# Editing a nanobody against a DUF3006 protein

A methionine on a target helix meets framework and loop residues of this nanobody at once. The target is a DUF3006 domain-containing protein from Bacillales, possibly one domain of it. Nothing here is measured: every structure and outcome is a computed prediction.

Target sequence: MGVIFTDYGIEISIENGRYFLNYDEGELVPQFRTIEITFEEAEKAKLSPKDAYEVIIAFQNKELREKMKNNE

Starting nanobody: QVQLQESGGGLVQAGGSLRLSCAASGSGSRIRGMGWYRQAPGKQRELVAAIYLFDVTDYANSVKGRFTISRDNAANTVYLQMNSLKPEDTAVYYCNVGTYNRGGGIDMYWGQGTQVTVSS

In silico complex, binder last:
């Protein structure tokens, strides 16, 4: 359990060998969220703010896709 | 809350084309995903096409190669270009948009529906 990276509005942590990313998913009002990511996604997110947002967007698109399919 | 204005439906002969539009207004939250569903009488509603962040798209197998979804983020509008229409495409088409809420979930908003009728 420990934070390994904090910059540009994200936080990456490890707990029991599992990686987590905390970010603000709100536009106008903060809405902090923690998601589970892979080691490779953690390494990518540490490279730059743009890379971090790409990791977050991939997660958000997965959620949206699941929600859209469940609307059937 | 989000209000949706759908347009572009109508009657068309098989092989023809239609372009559906769905304009979103009234939201304080940015729209994260937009899509089109259709429902024919006596059938379940099905997802036809969806567009997500970074213009990632999904299509139903029955419309791939014939329909194209696109969006204009400045106008908060999604389009469905429907080409090579078949009688089987006859349905009410519904626009749907998703936004994140304060609790971390996704709220979905529906249009009123627009009838598409494809005659032989």
């Amino acid at each position: 359990m420990g934070v390994i990276f904090t910059d540009y509005g994200i936080e990456i942590s490890i707990e029991n060998g599992r990686y987590f990313l905390n970010y603000d998913e709100g536009e106008l009002v903060p809405q902090f969220r923690t998601i589970e990511i892979t080691f490779e996604e953690a390494e990518k997110a540490k490279l730059s703010p743009k890379d971090a947002y790409e990791v977050i967007i991939a997660f958000q698109n997965k959620e949206l896709r699941e929600k859209m399919k469940n609307n059937e | 809350q989000v209000q949706l204005q759908e347009s572009g439906g109508g009657l068309v002969q098989a092989g023809g084309s239609l372009r559906l539009s769905c304009a979103a207004s009234g939201s304080g939250s940015r729209i994260r995903g937009m899509g089109w569903y259709r429902q024919a009488p006596g059938k379940q509603r099905e997802l036809v096409a969806a567009i997500y962040l970074f213009d990632v798209t999904d299509y139903a197998n029955s419309v791939k190669g014939r329909f194209t979804i696109s969006r204009d983020n400045a106008a908060n509008t999604v389009y469905l270009q429907m080409n090579s229409l078949k009688p089987e495409d006859t349905a009410v088409y519904y626009c749907n948009v998703g936004t994140y809420n304060r609790g971390g979930g996704i709220d979905m908003y529906w249009g009123q529906g627009t009838q598409v009728t494809v005659s032989s």

Numbering is sequential along each chain. The methionine is target Met68, and binder Tyr37, Tyr52 and Met108 surround it. Each candidate is compared with the parent sequence, the best design so far, and its edits carry forward only where stated.

## F54L and G104W

How do F54L and G104W look for binding? Promising: predicted binding improves. In CDR3, Gly104 only grazes the target, whereas Trp104 lies against target Tyr23, Glu25, Gln31, Phe32 and Arg33 and hydrogen-bonds to the Phe32 backbone. In CDR2, Leu54 touches target Ile57, as phenylalanine does. The broad indole ring is the likelier contributor, though neither edit is isolated. Both enter the parent sequence.

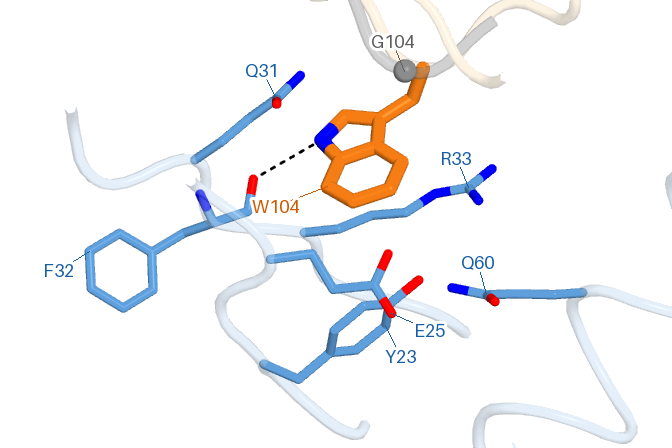
G104W, with the old residue gray and the new orange, beside target Tyr23, Glu25, Gln31, Phe32 and Arg33 in blue. In every panel, a dashed line is a polar contact in that particular model; some don't hold up in repeat predictions, and the text doesn't count them.

## M108D

Is binding preserved, improved or reduced following M108D? Preserved, by prediction. In CDR3, Met108 rests against target Lys67, and Asp108 forms a salt bridge with it instead. Binder Asn101 loses its backbone hydrogen bond to target Gln31, so gains and losses may cancel.

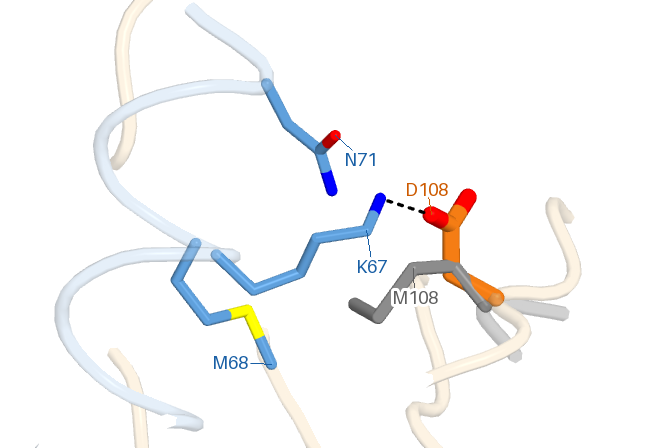
M108D beside target Lys67, Met68 and Asn71.

## Y52F

Does Y52F reduce the binder's affinity? No, it raises the predicted affinity. Either ring at this CDR2 position sits against target Asn61, Leu64, Arg65 and Met68, so the contacts do not explain the gain. Perhaps phenylalanine avoids the cost of burying an unpartnered hydroxyl. Y52F joins the parent sequence.

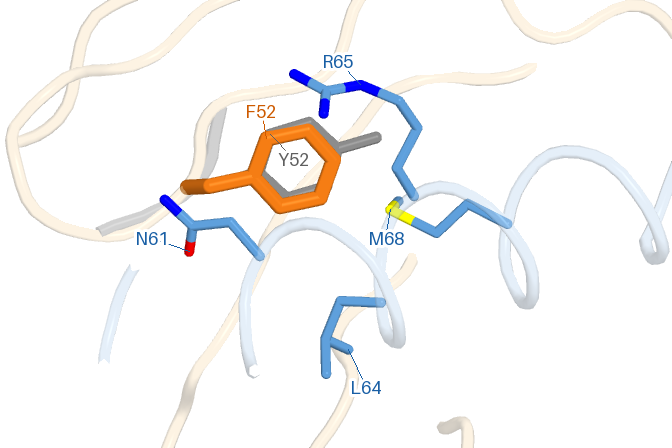
Y52F with target Asn61, Leu64, Arg65 and Met68.

## G33Q and R102F

How do G33Q and R102F look for binding? Poor; modelled binding deteriorates sharply. In CDR1, Gly33 skims target Leu64, while Gln33 presses on Leu64 and Met68. In CDR3, Arg102 hydrogen-bonds through its backbone to target Gln31, but Phe102 meets Glu25 and Gly26 instead. The pose shifts, and binder Arg32 loses its salt bridge to target Glu25. Either edit could be responsible.

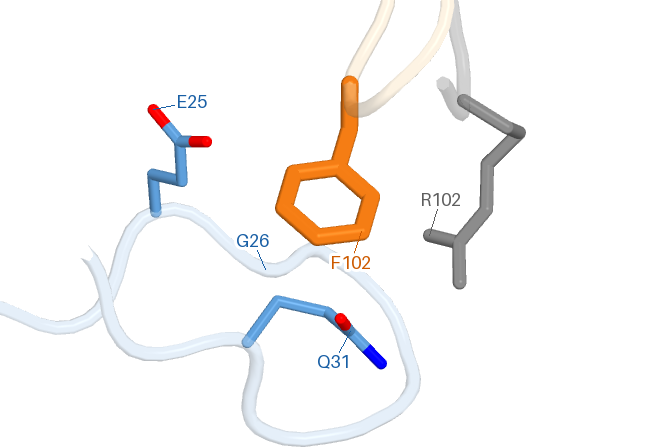
R102F near target Glu25, Gly26 and Gln31, with the old binder laid onto the new pose.

## N101Y and W104T

Is binding preserved, improved or reduced following N101Y and W104T? Greatly reduced, in the prediction. Neither new CDR3 residue keeps a stable hold on the target. The backbone bond from Asn101 to target Gln31 disappears, as does all the tryptophan's packing. Threonine is probably too small to span that surface, although the tyrosine may also cost something.

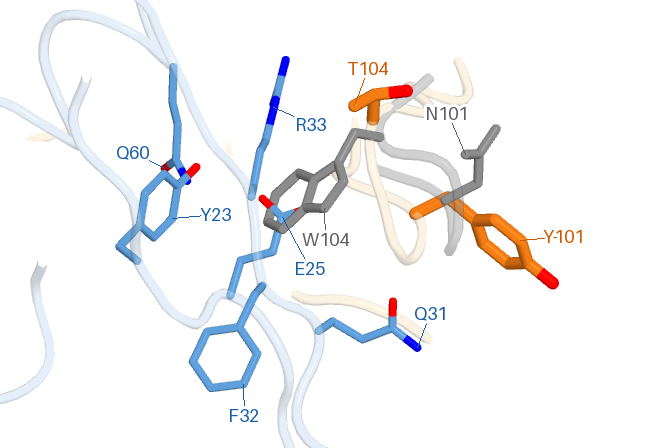
W104T and N101Y with target Tyr23, Glu25, Gln31, Phe32 and Arg33.

## N96H and G98Q

Do N96H and G98Q reduce affinity? No, they leave computed affinity about as it is. The original CDR3 residues hardly reach the helix. Both replacements touch target Met68, and Gln98 also hydrogen-bonds to the backbone of target Leu64. However, binder Tyr37 loses its packing against Met68 and binder Trp110 leaves target Asn71, suggesting a roughly even trade.

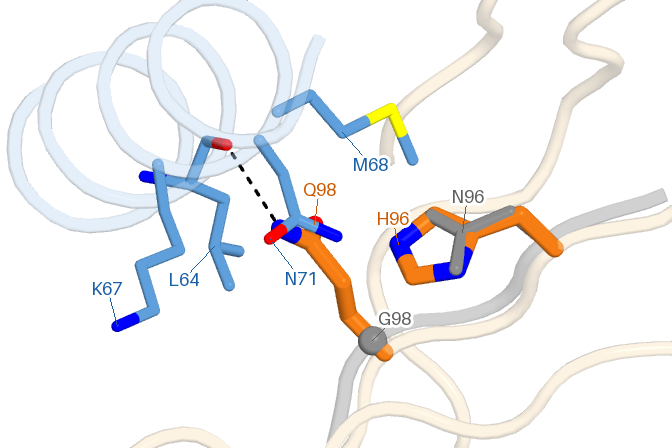
G98Q and N96H beside target Leu64, Lys67, Met68 and Asn71.

## R30K and F52K

How do R30K and F52K look for binding? Very poor; predicted binding falls steeply, and the candidate cannot be placed reliably on the target. In the parent sequence, Arg30 of CDR1 forms salt bridges with target Glu25 and Glu27, and binder Phe52 covers target Leu64 and Met68. A charge on that greasy patch is a plausible cause, but the effect of R30K cannot be separated out.

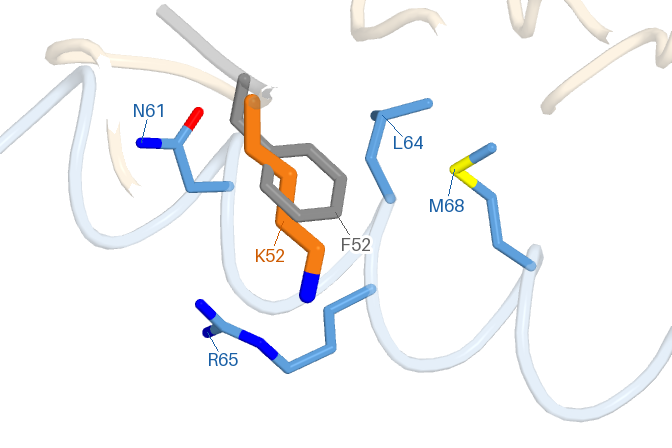
F52K laid onto the earlier design's pose, with target Asn61, Leu64, Arg65 and Met68.

## Y100M

Is binding preserved, improved or reduced following Y100M? Reduced, as modelled. Tyr100 in CDR3 lies along target Gln60, Glu63 and Leu64 and hydrogen-bonds to Glu63. Met100 leaves that helix for target Glu25. The helix seems to suit a flat ring with a polar tip, and methionine offers neither.

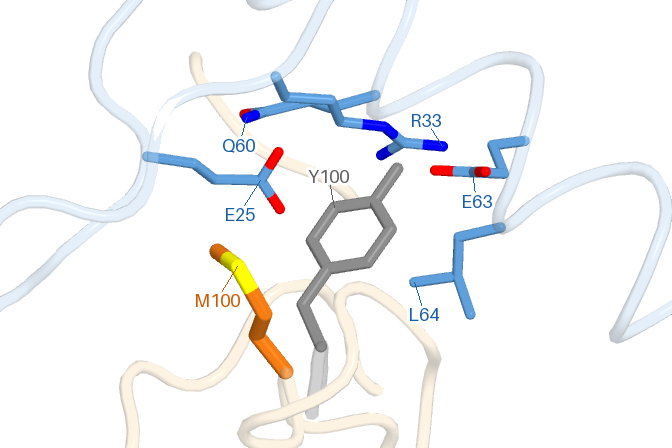
Y100M with target Glu25, Gln60, Glu63 and Leu64.

## G35L and A50E

Do G35L and A50E reduce affinity? Yes, predicted affinity drops. Binder Leu35 packs against target Met68, which glycine scarcely reaches. Glu50 in CDR2 trades alanine's Met68 contact for salt bridges with target Arg65 and Lys69. Despite these additions, framework Tyr37 loses its grip on target Met68 and Asn71. Crowding or a partly buried charge may outweigh the new bridges.

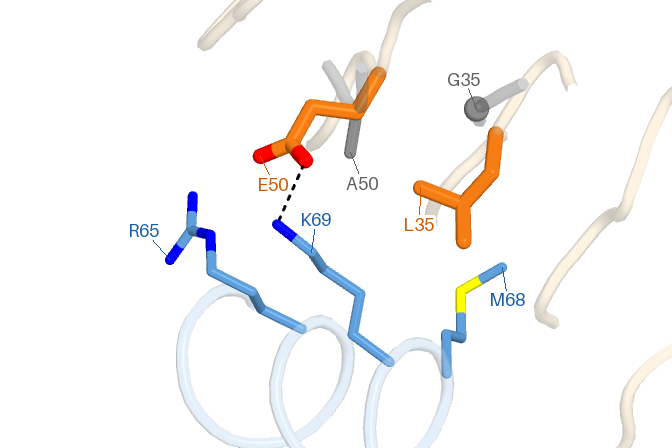
A50E and G35L beside target Arg65, Met68 and Lys69.

## L54R and R102H

How do L54R and R102H look for binding? Poor; computed binding weakens. Binder Leu54 nestles against target Tyr53, Glu54 and Ile57, whereas Arg54 only brushes this largely hydrophobic patch. Binder His102 lacks the backbone bond that Arg102 makes to target Gln31. Both positions lose contact, so either may account for the decline.

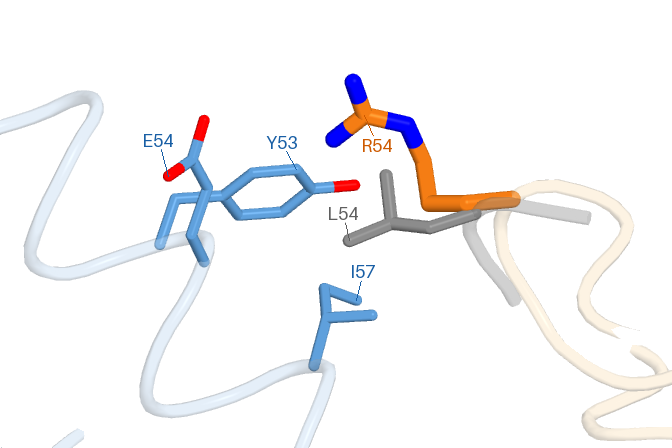
L54R with target Tyr53, Glu54 and Ile57.

## N96Q and Y100R

Is binding preserved, improved or reduced following N96Q and Y100R? Much reduced, by prediction. Binder Gln96 gains packing against target Met68, but Arg100 abandons the tyrosine's partners, target Gln60, Glu63 and Leu64, for Glu25. Methionine makes a similar move, which points to the missing tyrosine without clearing N96Q.

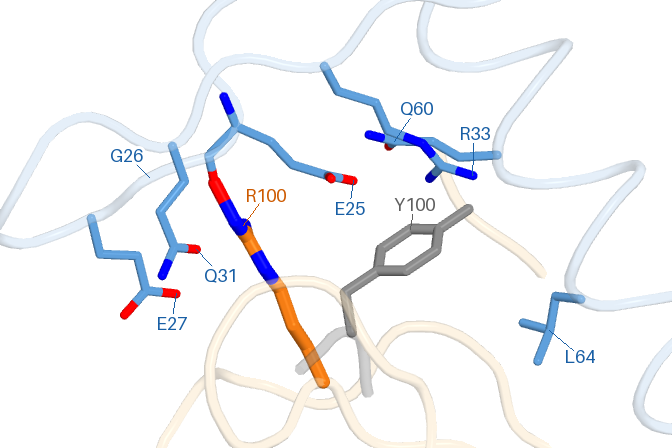
Y100R with target Glu25, Gln60 and Leu64.

## R32K and A50Y

Do R32K and A50Y reduce affinity? No, expected affinity stays about level. Lys32 in CDR1 keeps the salt bridge to target Glu25 and swaps contact with Leu64 for a hydrogen bond to Gln60. Binder Tyr50 extends alanine's reach from target Met68 to Leu64. Framework Tyr37 loses its contacts with target Met68 and Asn71, and the new ring may compensate.

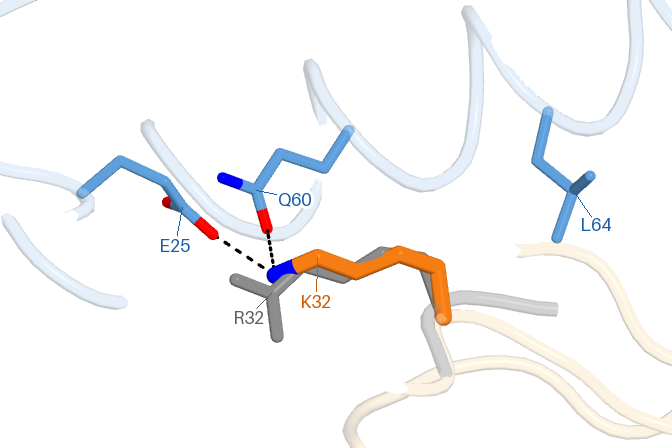
R32K beside target Glu25, Gln60 and Leu64.

## W104E

How does W104E look for binding? Poor; predicted binding deteriorates severely. Binder Glu104 finds no lasting contact, forfeiting the tryptophan's packing and its bond to the target Phe32 backbone. This single edit shows how much the position matters. Glutamate lacks a broad nonpolar face, and target Glu25 may also repel it.

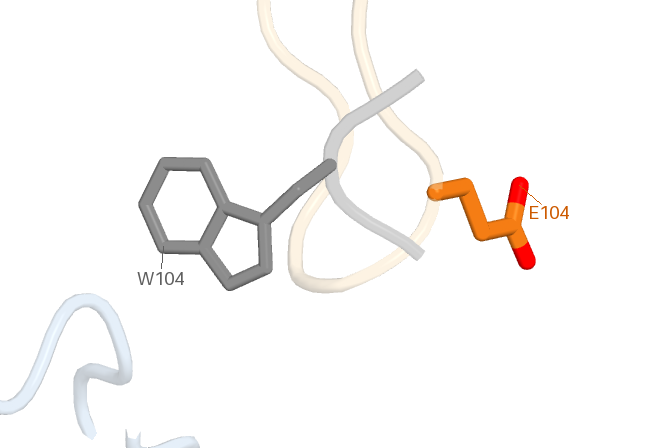
W104E, with the old binder laid onto the new pose and no target residue near enough to draw.

## G33A and M108D

Is binding preserved, improved or reduced following G33A and M108D? Improved, in the model. Binder Ala33 sets a methyl group against target Leu64, which glycine only skims. Binder Asp108 replaces packing against target Lys67 with a salt bridge and adds a hydrogen bond to Asn71. M108D alone is neutral in an earlier parent sequence, hinting that alanine helps, but the Asn71 bond is new too. Both edits carry forward.

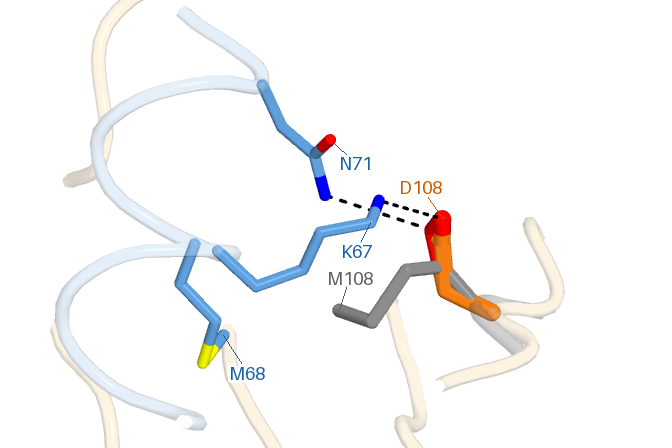
M108D with target Lys67, Met68 and Asn71.

## A33P and W104Y

Do A33P and W104Y reduce affinity? Yes, they greatly reduce the predicted affinity. Binder Tyr104 keeps most of the tryptophan's contacts but misses target Tyr23. Pro33 still touches target Leu64, yet its neighbour, binder Arg32, loses both Leu64 and the salt bridge to target Glu25. Proline may distort CDR1, and the smaller ring may add to the loss.

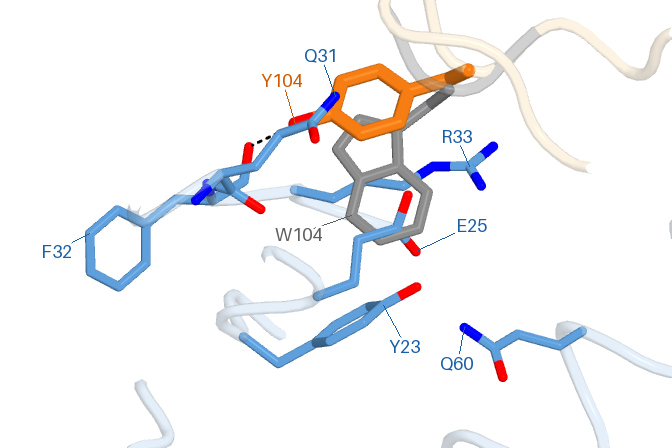
W104Y beside target Tyr23, Glu25, Gln31, Phe32 and Arg33.

## A33I

How does A33I look for binding? Poor; modelled binding declines. Binder Ile33 reaches target Met68 as well as alanine's partner Leu64, but binder Ala50 and Phe52 both lose Met68. The branched side chain appears to gain its contact by displacing its neighbours.

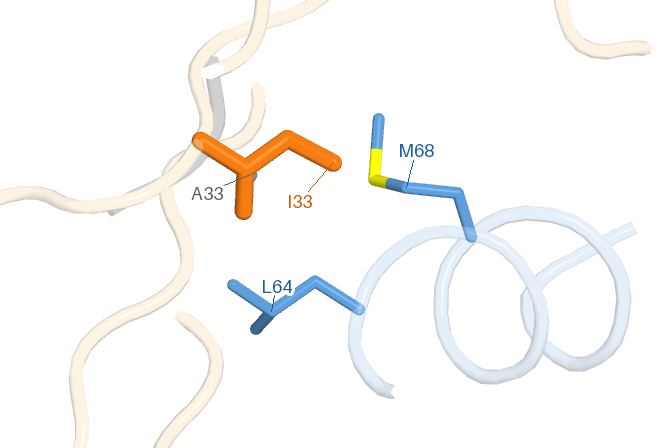
A33I with target Leu64 and Met68.

## G35R

Is binding preserved, improved or reduced following G35R? Sharply reduced, as computed. Unlike glycine, binder Arg35 presses on target Met68 and hydrogen-bonds to its backbone. Meanwhile binder Tyr37 loses its packing against target Met68 and Asn71, and binder Ala33 slips from target Leu64 to Met68. As with leucine here, there seems to be too little room for a large side chain.

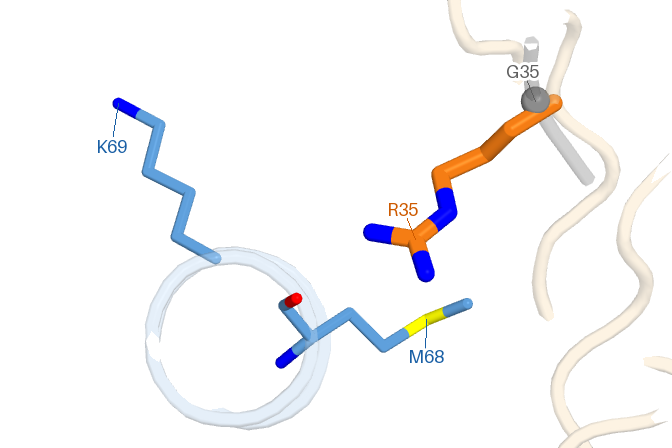
G35R beside target Met68 and Lys69.

## What this target wants

The best design carries G33A, Y52F, F54L, G104W and M108D. It is predicted to bind far better than the starting nanobody, and its interface is modelled with confidence.

Final sequence: QVQLQESGGGLVQAGGSLRLSCAASGSGSRIRAMGWYRQAPGKQRELVAAIFLLDVTDYANSVKGRFTISRDNAANTVYLQMNSLKPEDTAVYYCNVGTYNRGWGIDDYWGQGTQVTVSS

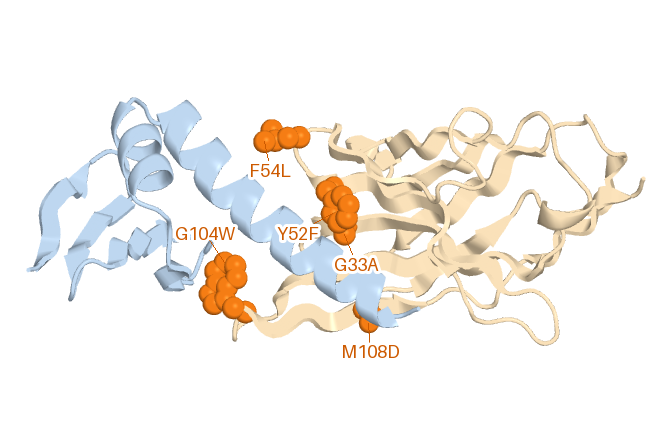
The final complex, with the target pale blue, the binder pale orange and side chains that differ from the start as orange spheres.

The predictions favor a binder that holds both the target helix and the adjoining strand and loop. Binder position 104 calls for tryptophan, covering the surface around target Tyr23 and Phe32. Along the helix, the preferred choices are phenylalanine at 52 over target Leu64 and Met68, tyrosine at 100 bonding to target Glu63, and a hydrophobic residue such as leucine at 54 against target Ile57.

Polar contacts flank this core. A positive residue at binder 32 pairs with target Glu25, and aspartate at 108, favored together with alanine at 33, meets target Lys67 and Asn71.

The predictions argue for keeping binder positions 33 and 35 small and against replacing Tyr100 or Trp104. Positive charge at 52 or 54 also looks risky, though that evidence comes from paired edits. Extra bulk aimed at target Met68 brings no predicted gain in these candidates, probably because it displaces contacts already there.